Student: What surface of the target does this antibody Fv cover?

Tutor: The target is a bacterial HIRAN domain-containing protein. The Fv covers a helical stretch that mixes hydrophobic and acidic side chains, along with a neighbouring loop. All structures here are predictions, and each effect on binding is computed from them rather than measured.

Student: The target sequence is: MNTMQYQPSRHIMDFHLAGFAYCDGLDVIEELRLGQAVQLVREEGNPHDPDAVAVLYKNTKIGYVPAQYNGLFSTLLYYGHGDILEARIQMVNLETHPERQFRVVVKVTDARGDVGA

The starting Fv, our first reference, is: VH: QVQLVQSGAEVKKPGASVKVSCKAFGYTILAYSIHWVRQAPGQGLEWVGWIHMKIVLENYAQKFQGRVTMTRDTSISTAYMELSRLRSDDTAVYYCARSKGGRSKDAIWGQGTMVTVSS VL: DIQMTQSPSSVSASVGDRVTIACRASESVGSYLNWYQQRPGKAPQLLIYAASKLASGVPSRFSGSGSGTDFTLTINSLQPEDFATYYCQQLNNPSITFGGGTKLEIK

Predicted complex (target, then binder):
């Protein structure tokens, strides 16, 4: 039984989901709604970007973290710190340009003890 | 009954354009994509591209970029493929096929449309 | 684009035979691979999706196996209706490509 105090999650980044058209998101499109949890998963074998970070809904790859933002997440995931990351769908707009149809927000667990006001 | 019915055969001269239609029956068309695949006489299958029937989302094979346009008219459950600047090597049967995305277990095919390009 | 190589290009076989058709991708496609059957003058029909899963209504004598770059379609007891051309298709976005086909002929 854990009696430790609540640890808040803090915003660290948000981005438009990259590559939706090239992944399987259309298989689950009706489930992709505001607030739904997604997973960040490192794709070490990606021939185009060794630091690529895929975004999954359950077991379905729906896109990627854009390459200009993936370094932090790739590093954290490589060293096994994925459990401190919480990613969720922030926006869905299927009527706009494909590169702007989804936003993902990522928060990180703030494990500092006394944050003092 | 789920089916895709395509427009009739076309004969065109080089340099012209052709627009093939694919009308859907028996399902909710807005949940799916329509792929276009062609087959030249005696040859294998060649993917041309796909368009989603609801979302602003499409993808064309690089070979056809700049010559193909895929559109839809949801009021009549119909997808279209238009190929411009036709050449004799565009002679083929053009098929439409349903899928849920770029990948699908539900590939229902139309009967095919023969497009002949000759002088 | 991912190149798909099918072998053999044609095969002659008798009813009751076991036939194996291979498909090789130039780079990994994971399990994003379909198999189609096309009879002369007809549209293709889906046999196998996700490398190994039977499409609805497909007889159990058809099976698919493989992942990554090497895939196999097997027909375990050839029937008269199985004489057709078979195509593999990779669907590992952004490209979609077909193999060159394998014509299965009656001996």
């Amino acid at each position: 039984m854990n009696t430790m105090q609540y640890q808040p999650s803090r915003h660290i980044m948000d981005f438009h989901l990259a590559g939706f058209a090239y992944c399987d998101g259309l298989d689950v499109i009706e489930e992709l709604r505001l607030g739904q949890a997604v997973q960040l998963v490192r794709e070490e074998g990606n021939p185009h970007d060794p630091d690529a970070v895929a975004v999954l809904y359950k077991n379905t790859k729906i896109g990627y973290v854009p390459a200009q933002y993936n370094g932090l997440f790739s590093t954290l995931l490589y060293y096994g710190h994925g459990d401190i990351l919480e990613a969720r769908i922030q926006m869905v707009n299927l009527e706009t340009h494909p590169e702007r149809q989804f936003r993902v927000v990522v928060k990180v667990t703030d494990a500092r003890g006394d944050v003092g006001a | 009954q789920v089916q895709l019915v395509q427009s009739g055969a076309e004969v065109k001269k080089p340099g012209a354009s052709v627009k093939v239609s694919c009308k859907a029956f028996g399902y909710t068309i807005l949940a799916y994509s329509i792929h276009w695949v062609r087959q030249a006489p005696g040859q294998g299958l060649e993917w041309v591209g796909w368009i989603h029937m609801k979302i602003v989302l499409e993808n064309y094979a690089q070979k056809f970029q700049g010559r193909v346009t895929m559109t839809r008219d949801t009021s009549i459950s119909t997808a279209y493929m238009e190929l411009s600047r036709l050449r004799s090597d565009d002679t083929a049967v053009y098929y439409c096929a349903r899928s849920k995305g770029g990948r699908s277990k539900d590939a229902i095919w139309g009967q095919g449309t023969m497009v002949t390009v000759s002088s | 684009d991912i190149q798909m190589t099918q072998s053999p290009s044609s095969v002659s076989a008798s009813v009751g035979d076991r036939v194996t058709i291979a498909c090789r991708a130039s780079e990994s496609v994971g399990s994003y691979l379909n198999w189609y059957q096309q009879r002369p003058g007809k549209a293709p029909q889906l046999l196998i999706y996700a490398a190994s899963k039977l499409a609805s209504g497909v007889p159990s004598r058809f099976s698919g196996s493989g992942s990554g770059t090497d895939f196999t379609l097997t027909i375990n007891s050839l029937q008269p209706e199985d004489f057709a051309t078979y195509y593999c298709q990779q669907l590992n976005n952004p490209s979609i490509t077909f193999g060159g086909g394998t014509k299965l002929e009656i001996k």

Where do they meet?

Tutor: We number sequentially along each chain, without an antibody scheme. Heavy Trp50, His52 and Leu57 gather around target Leu26, while heavy Ile55 and Val56 meet the loop. Heavy Lys100 and Arg103 face target Asp27 and Asp24, and the light chain covers target Tyr22 and Asp24.

Student: Is heavy H52F likely to hurt the interaction?

Tutor: Yes, it is predicted to hurt. Heavy His52, in CDR-H2, rests against target Leu26, and with phenylalanine the complex cannot be placed reliably. The site may need histidine's smaller, polar ring.

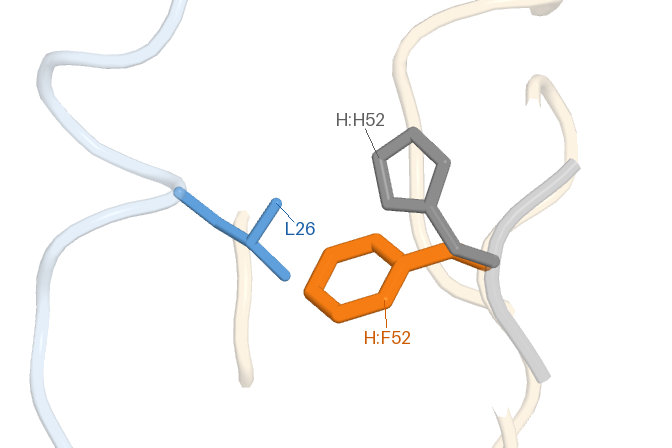
Heavy H52F beside target Leu26, with the old side chain gray, the new one orange and target residues blue. Only one of the repeated predictions is pictured each time, with dashes for its possible hydrogen bonds; the text goes by what most predictions agree on, which may be fewer bonds.

Student: Would dropping the variant with heavy S33I and light P94M mean missing a better binder?

Tutor: No, predicted binding declines. Heavy Ser33 in CDR-H1 grazes target Leu26, and light Pro94 in CDR-L3 lies against target Tyr22. The variant has no dependable binding geometry, and either larger side chain could be responsible.

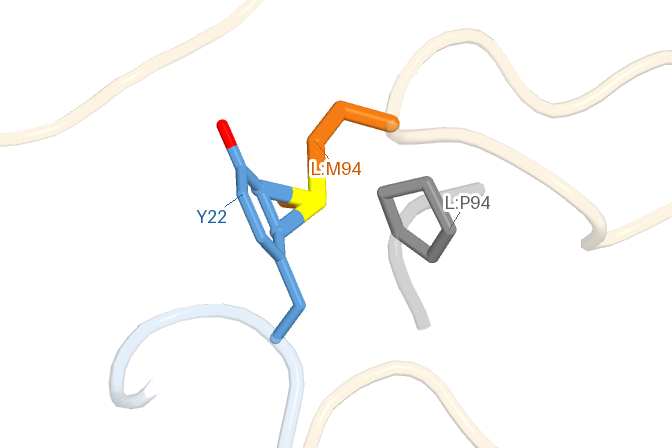
Light P94M beside target Tyr22.

Student: With light N93L, is binding tightened or loosened?

Tutor: Tightened, by the look of the prediction, so this becomes the reference. Light Asn93 in CDR-L3 hydrogen-bonds to the backbone of target Ala21 and Tyr22 and leans on Tyr22. Leucine keeps only the packing, and its nonpolar surface may suit the ring better. Elsewhere, heavy Lys105 gains a salt bridge to target Asp27 and light Tyr32 lets go of target Asp24, so the cause may not be purely local.

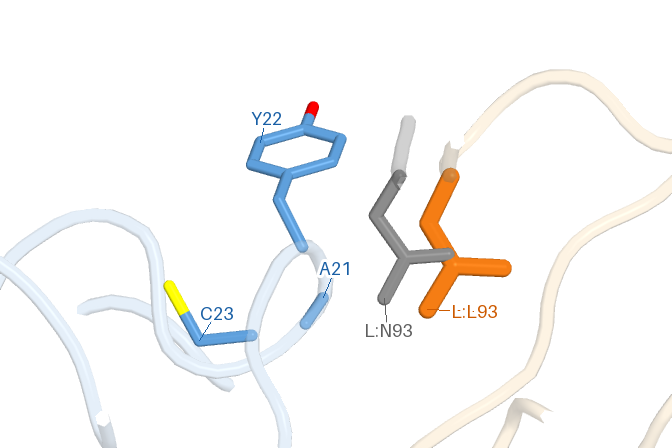
Light N93L with target Ala21, Tyr22 and Cys23.

Student: Does heavy V56N reduce the hold on the target?

Tutor: No, the modelled hold is about the same, and the reference keeps valine. Both residues at this CDR-H2 position touch target Glu95 and use their backbone to hydrogen-bond with target Leu94 and Gln101. Asparagine adds bonds to the backbone of target Glu95 and Thr96, which may only repay the cost of shedding water.

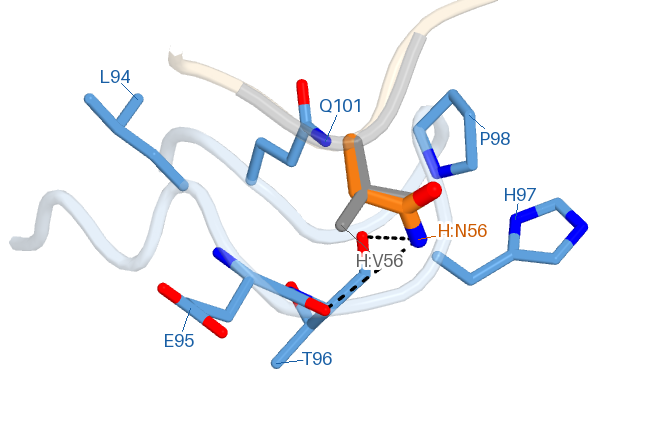
Heavy V56N with target Leu94 through Pro98, and Gln101.

Student: Is heavy G101L likely to harm the interaction?

Tutor: Yes, the predicted harm is large. Heavy Gly101 in CDR-H3 just brushes target Leu26, and leucine leaves the docking uncertain. There may be no room for its side chain, or the loop may need glycine's backbone freedom.

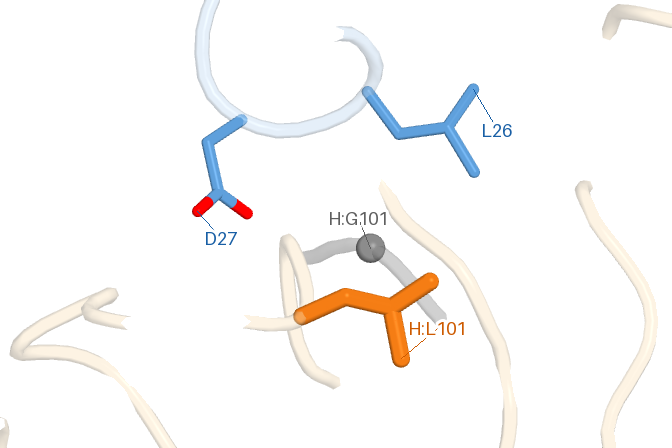
Heavy G101L with target Leu26 and Asp27.

Student: If I leave out the pairing of heavy A31K and light P94F, do I miss a better binder?

Tutor: No, computed binding falls steeply. In the reference, heavy Ala31 in CDR-H1 scarcely reaches target Glu30, and light Pro94 meets target Tyr22. Lysine near an acid and phenylalanine near a ring sound attractive, yet no trustworthy complex emerges. Their effects cannot be separated.

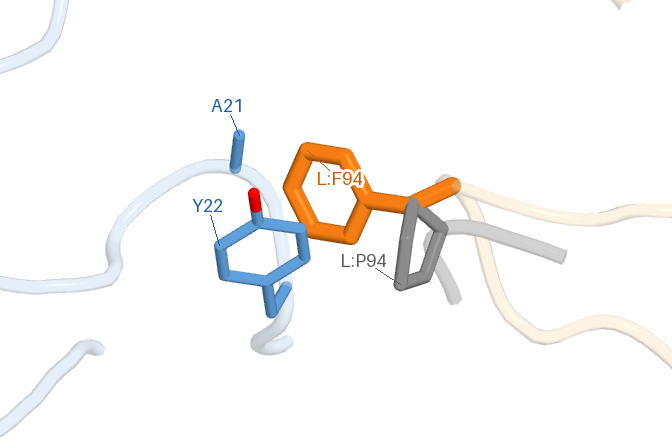
Light P94F with target Ala21 and Tyr22.

Student: Do heavy G101F and heavy K105N together tighten or loosen binding?

Tutor: They are predicted to loosen it greatly. A bulky ring replaces the glycine beside target Leu26, and asparagine removes the charge that pairs with target Asp27. The variant's placement is unreliable. The leucine result makes heavy position 101 a suspect, but both substitutions may contribute.

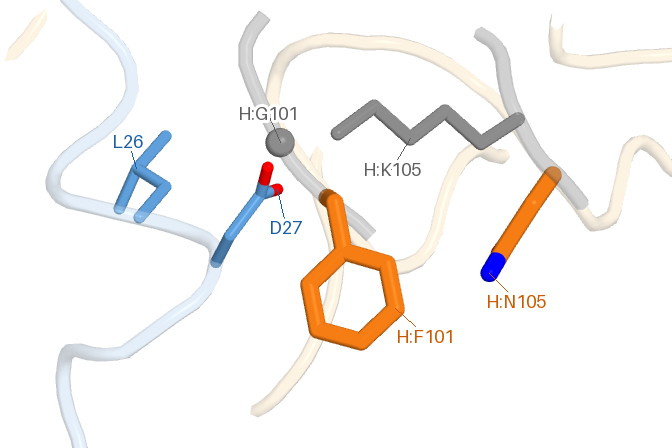
Heavy G101F and K105N with target Leu26 and Asp27.

Student: Does heavy K54L weaken the hold?

Tutor: No, the predicted hold becomes firmer, and this is the new reference. Heavy Lys54 in CDR-H2 has no consistent partner, whereas leucine settles against target Ile29 and Leu94, plausibly covering hydrophobic surface that suits a charge poorly. Heavy Ile55 also shifts from target Leu26 to Gln101 and Phe102.

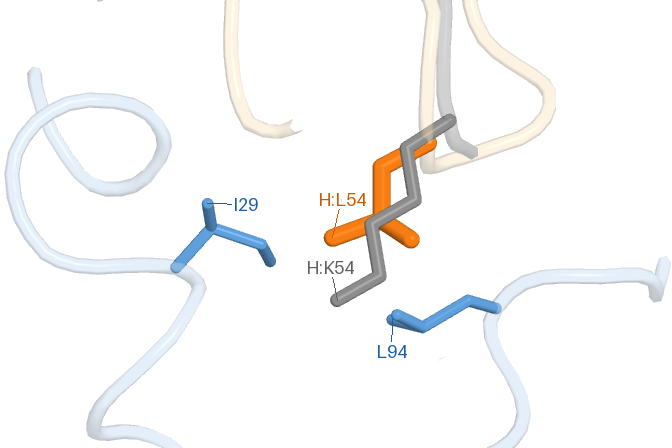
Heavy K54L with target Ile29 and Leu94.

Student: Should I expect heavy L57W to hurt the interaction?

Tutor: Yes, badly, according to the prediction. Both side chains at this CDR-H2 position contact target Phe20, Ala21, Leu26 and Pro98, although heavy Ile55 loses target Phe102. That hardly explains so large a drop. Perhaps tryptophan is too big to sit snugly and displaces its neighbours.

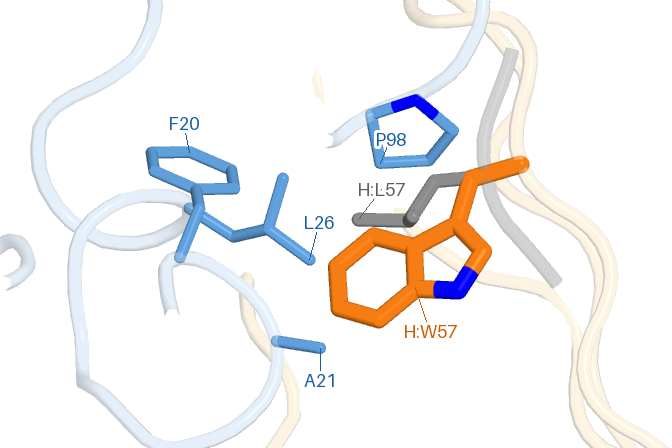
Heavy L57W with target Phe20, Ala21, Leu26 and Pro98.

Student: I'm tempted to drop heavy V56G. Would I miss a better binder?

Tutor: No, binding is expected to decline sharply. Glycine removes the side chain lying on target Glu95, and no convincing arrangement remains. Since asparagine is tolerated, a side chain may be needed to steady the backbone for its bonds to target Leu94 and Gln101.

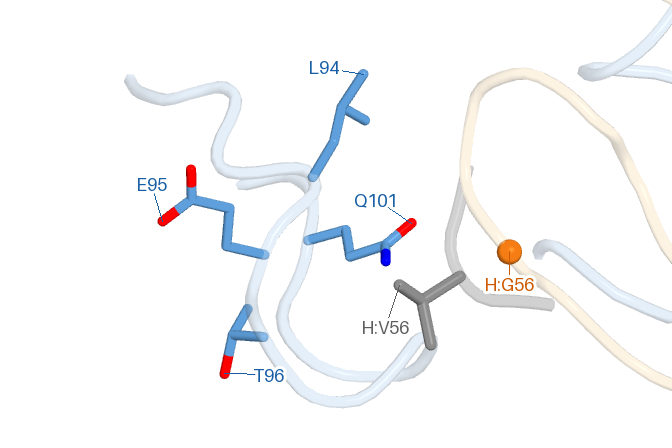
Heavy V56G with target Leu94, Glu95, Thr96 and Gln101.

Student: With heavy I55V and light P94A, is binding tighter or looser?

Tutor: Looser, as modelled. Heavy Ile55 reaches target Leu94, Gln101 and Phe102; the shorter valine keeps Leu94 but trades the others for Leu26 and Ile29. Light Ala94 still meets target Tyr22, while heavy Lys100 loses target Asp27. Smaller side chains may fit less closely, but neither is tested alone.

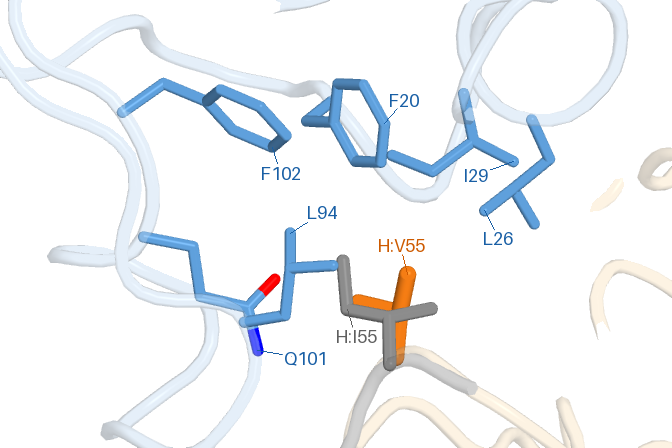
Heavy I55V with target Phe20, Leu26, Ile29, Leu94, Gln101 and Phe102.

Student: Do heavy L57A and heavy G102V together reduce the hold?

Tutor: Yes, the computed hold is reduced. Alanine gives up leucine's contacts with target Phe20, Ala21, Leu26 and Pro98, while valine, like glycine, only skims target Leu26. Heavy Ile55 moves from target Gln101 and Phe102 to Leu26 and Ile29, and the heavy Gly101 backbone gains a hydrogen bond to target Asp27. The missing leucine packing is a plausible cause, though unproven.

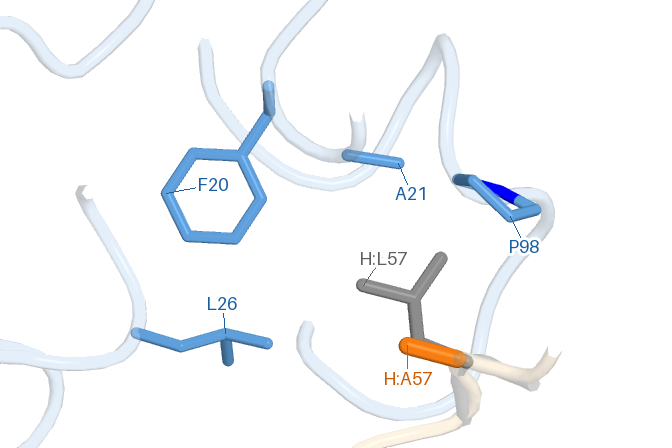
Heavy L57A with target Phe20, Ala21, Leu26 and Pro98.

Student: Is heavy G102R with heavy K105P likely to hurt the interaction?

Tutor: No, the pair is predicted to help, and both join the reference. Where glycine skims target Leu26, heavy Arg102 forms a salt bridge with target Asp24 and hydrogen-bonds through its backbone to Asp27. Proline gives up the lysine's bridge to that same Asp27. Heavy Arg103 loses its bridge to target Asp24, while light Tyr32 packs there again. The new arginine may place its charge better, and proline may stiffen CDR-H3, but the credit belongs to the pair.

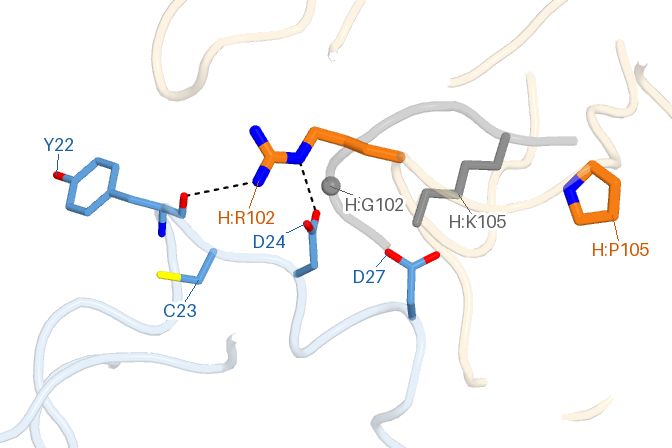
Heavy G102R and K105P with target Tyr22, Cys23, Asp24 and Asp27.

Student: In this altered loop, would skipping heavy G101L mean missing a better binder?

Tutor: No, predicted binding again falls a long way, so glycine stays. Heavy Gly101 now grazes target Asp27, and leucine makes only glancing contact with target Cys23, Leu26 and Asp27. These contacts do not explain the loss; a loop shape that needs glycine would fit every variant here.

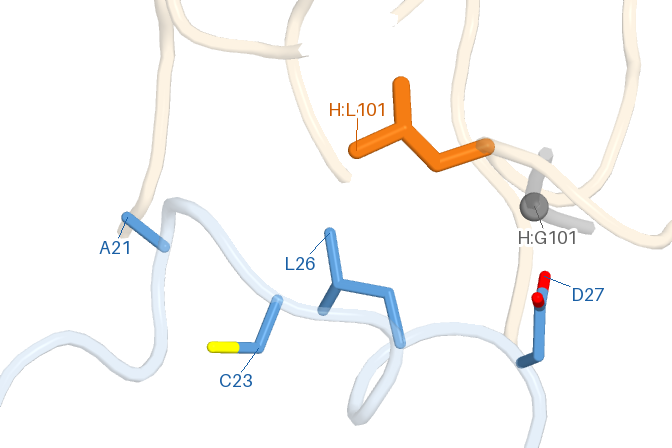
Heavy G101L with target Ala21, Cys23, Leu26 and Asp27.

Student: Which design ranks highest overall?

Tutor: The one carrying light N93L and heavy K54L, G102R and K105P, which is predicted to bind far better than the start. Its sequence is: VH: QVQLVQSGAEVKKPGASVKVSCKAFGYTILAYSIHWVRQAPGQGLEWVGWIHMLIVLENYAQKFQGRVTMTRDTSISTAYMELSRLRSDDTAVYYCARSKGRRSPDAIWGQGTMVTVSS VL: DIQMTQSPSSVSASVGDRVTIACRASESVGSYLNWYQQRPGKAPQLLIYAASKLASGVPSRFSGSGSGTDFTLTINSLQPEDFATYYCQQLNLPSITFGGGTKLEIK

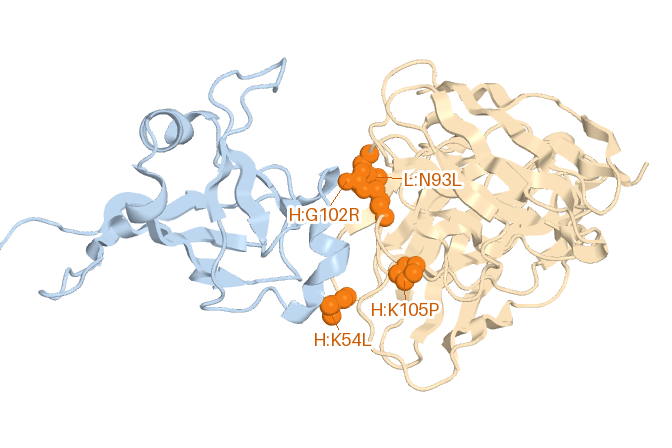
The whole final complex, with the target pale blue, the binder pale orange and side chains that differ from the start as orange spheres.

Student: What does this target want from a binder?

Tutor: The predictions favor closely fitted hydrophobic side chains in CDR-H2: heavy Leu54 on target Ile29 and Leu94, heavy Ile55 reaching target Phe102, and heavy Leu57 joining Trp50 and His52 around target Leu26. Heavy position 56 supplies backbone hydrogen bonds and accepts valine or asparagine.

They also favor a basic CDR-H3, with heavy Lys100, Arg102 and Arg103 against the acidic patch of target Asp24, Asp27 and Glu30. Light Tyr32 hydrogen-bonds to target Asp24, and nonpolar light Leu93 and Pro94 cover target Tyr22.

They argue against bulk at heavy 101, tryptophan at heavy 57, glycine at heavy 56 and phenylalanine at heavy 52. Shortening heavy Ile55 or Leu57, or replacing light Pro94, also looks unfavorable, though that evidence comes only from paired substitutions.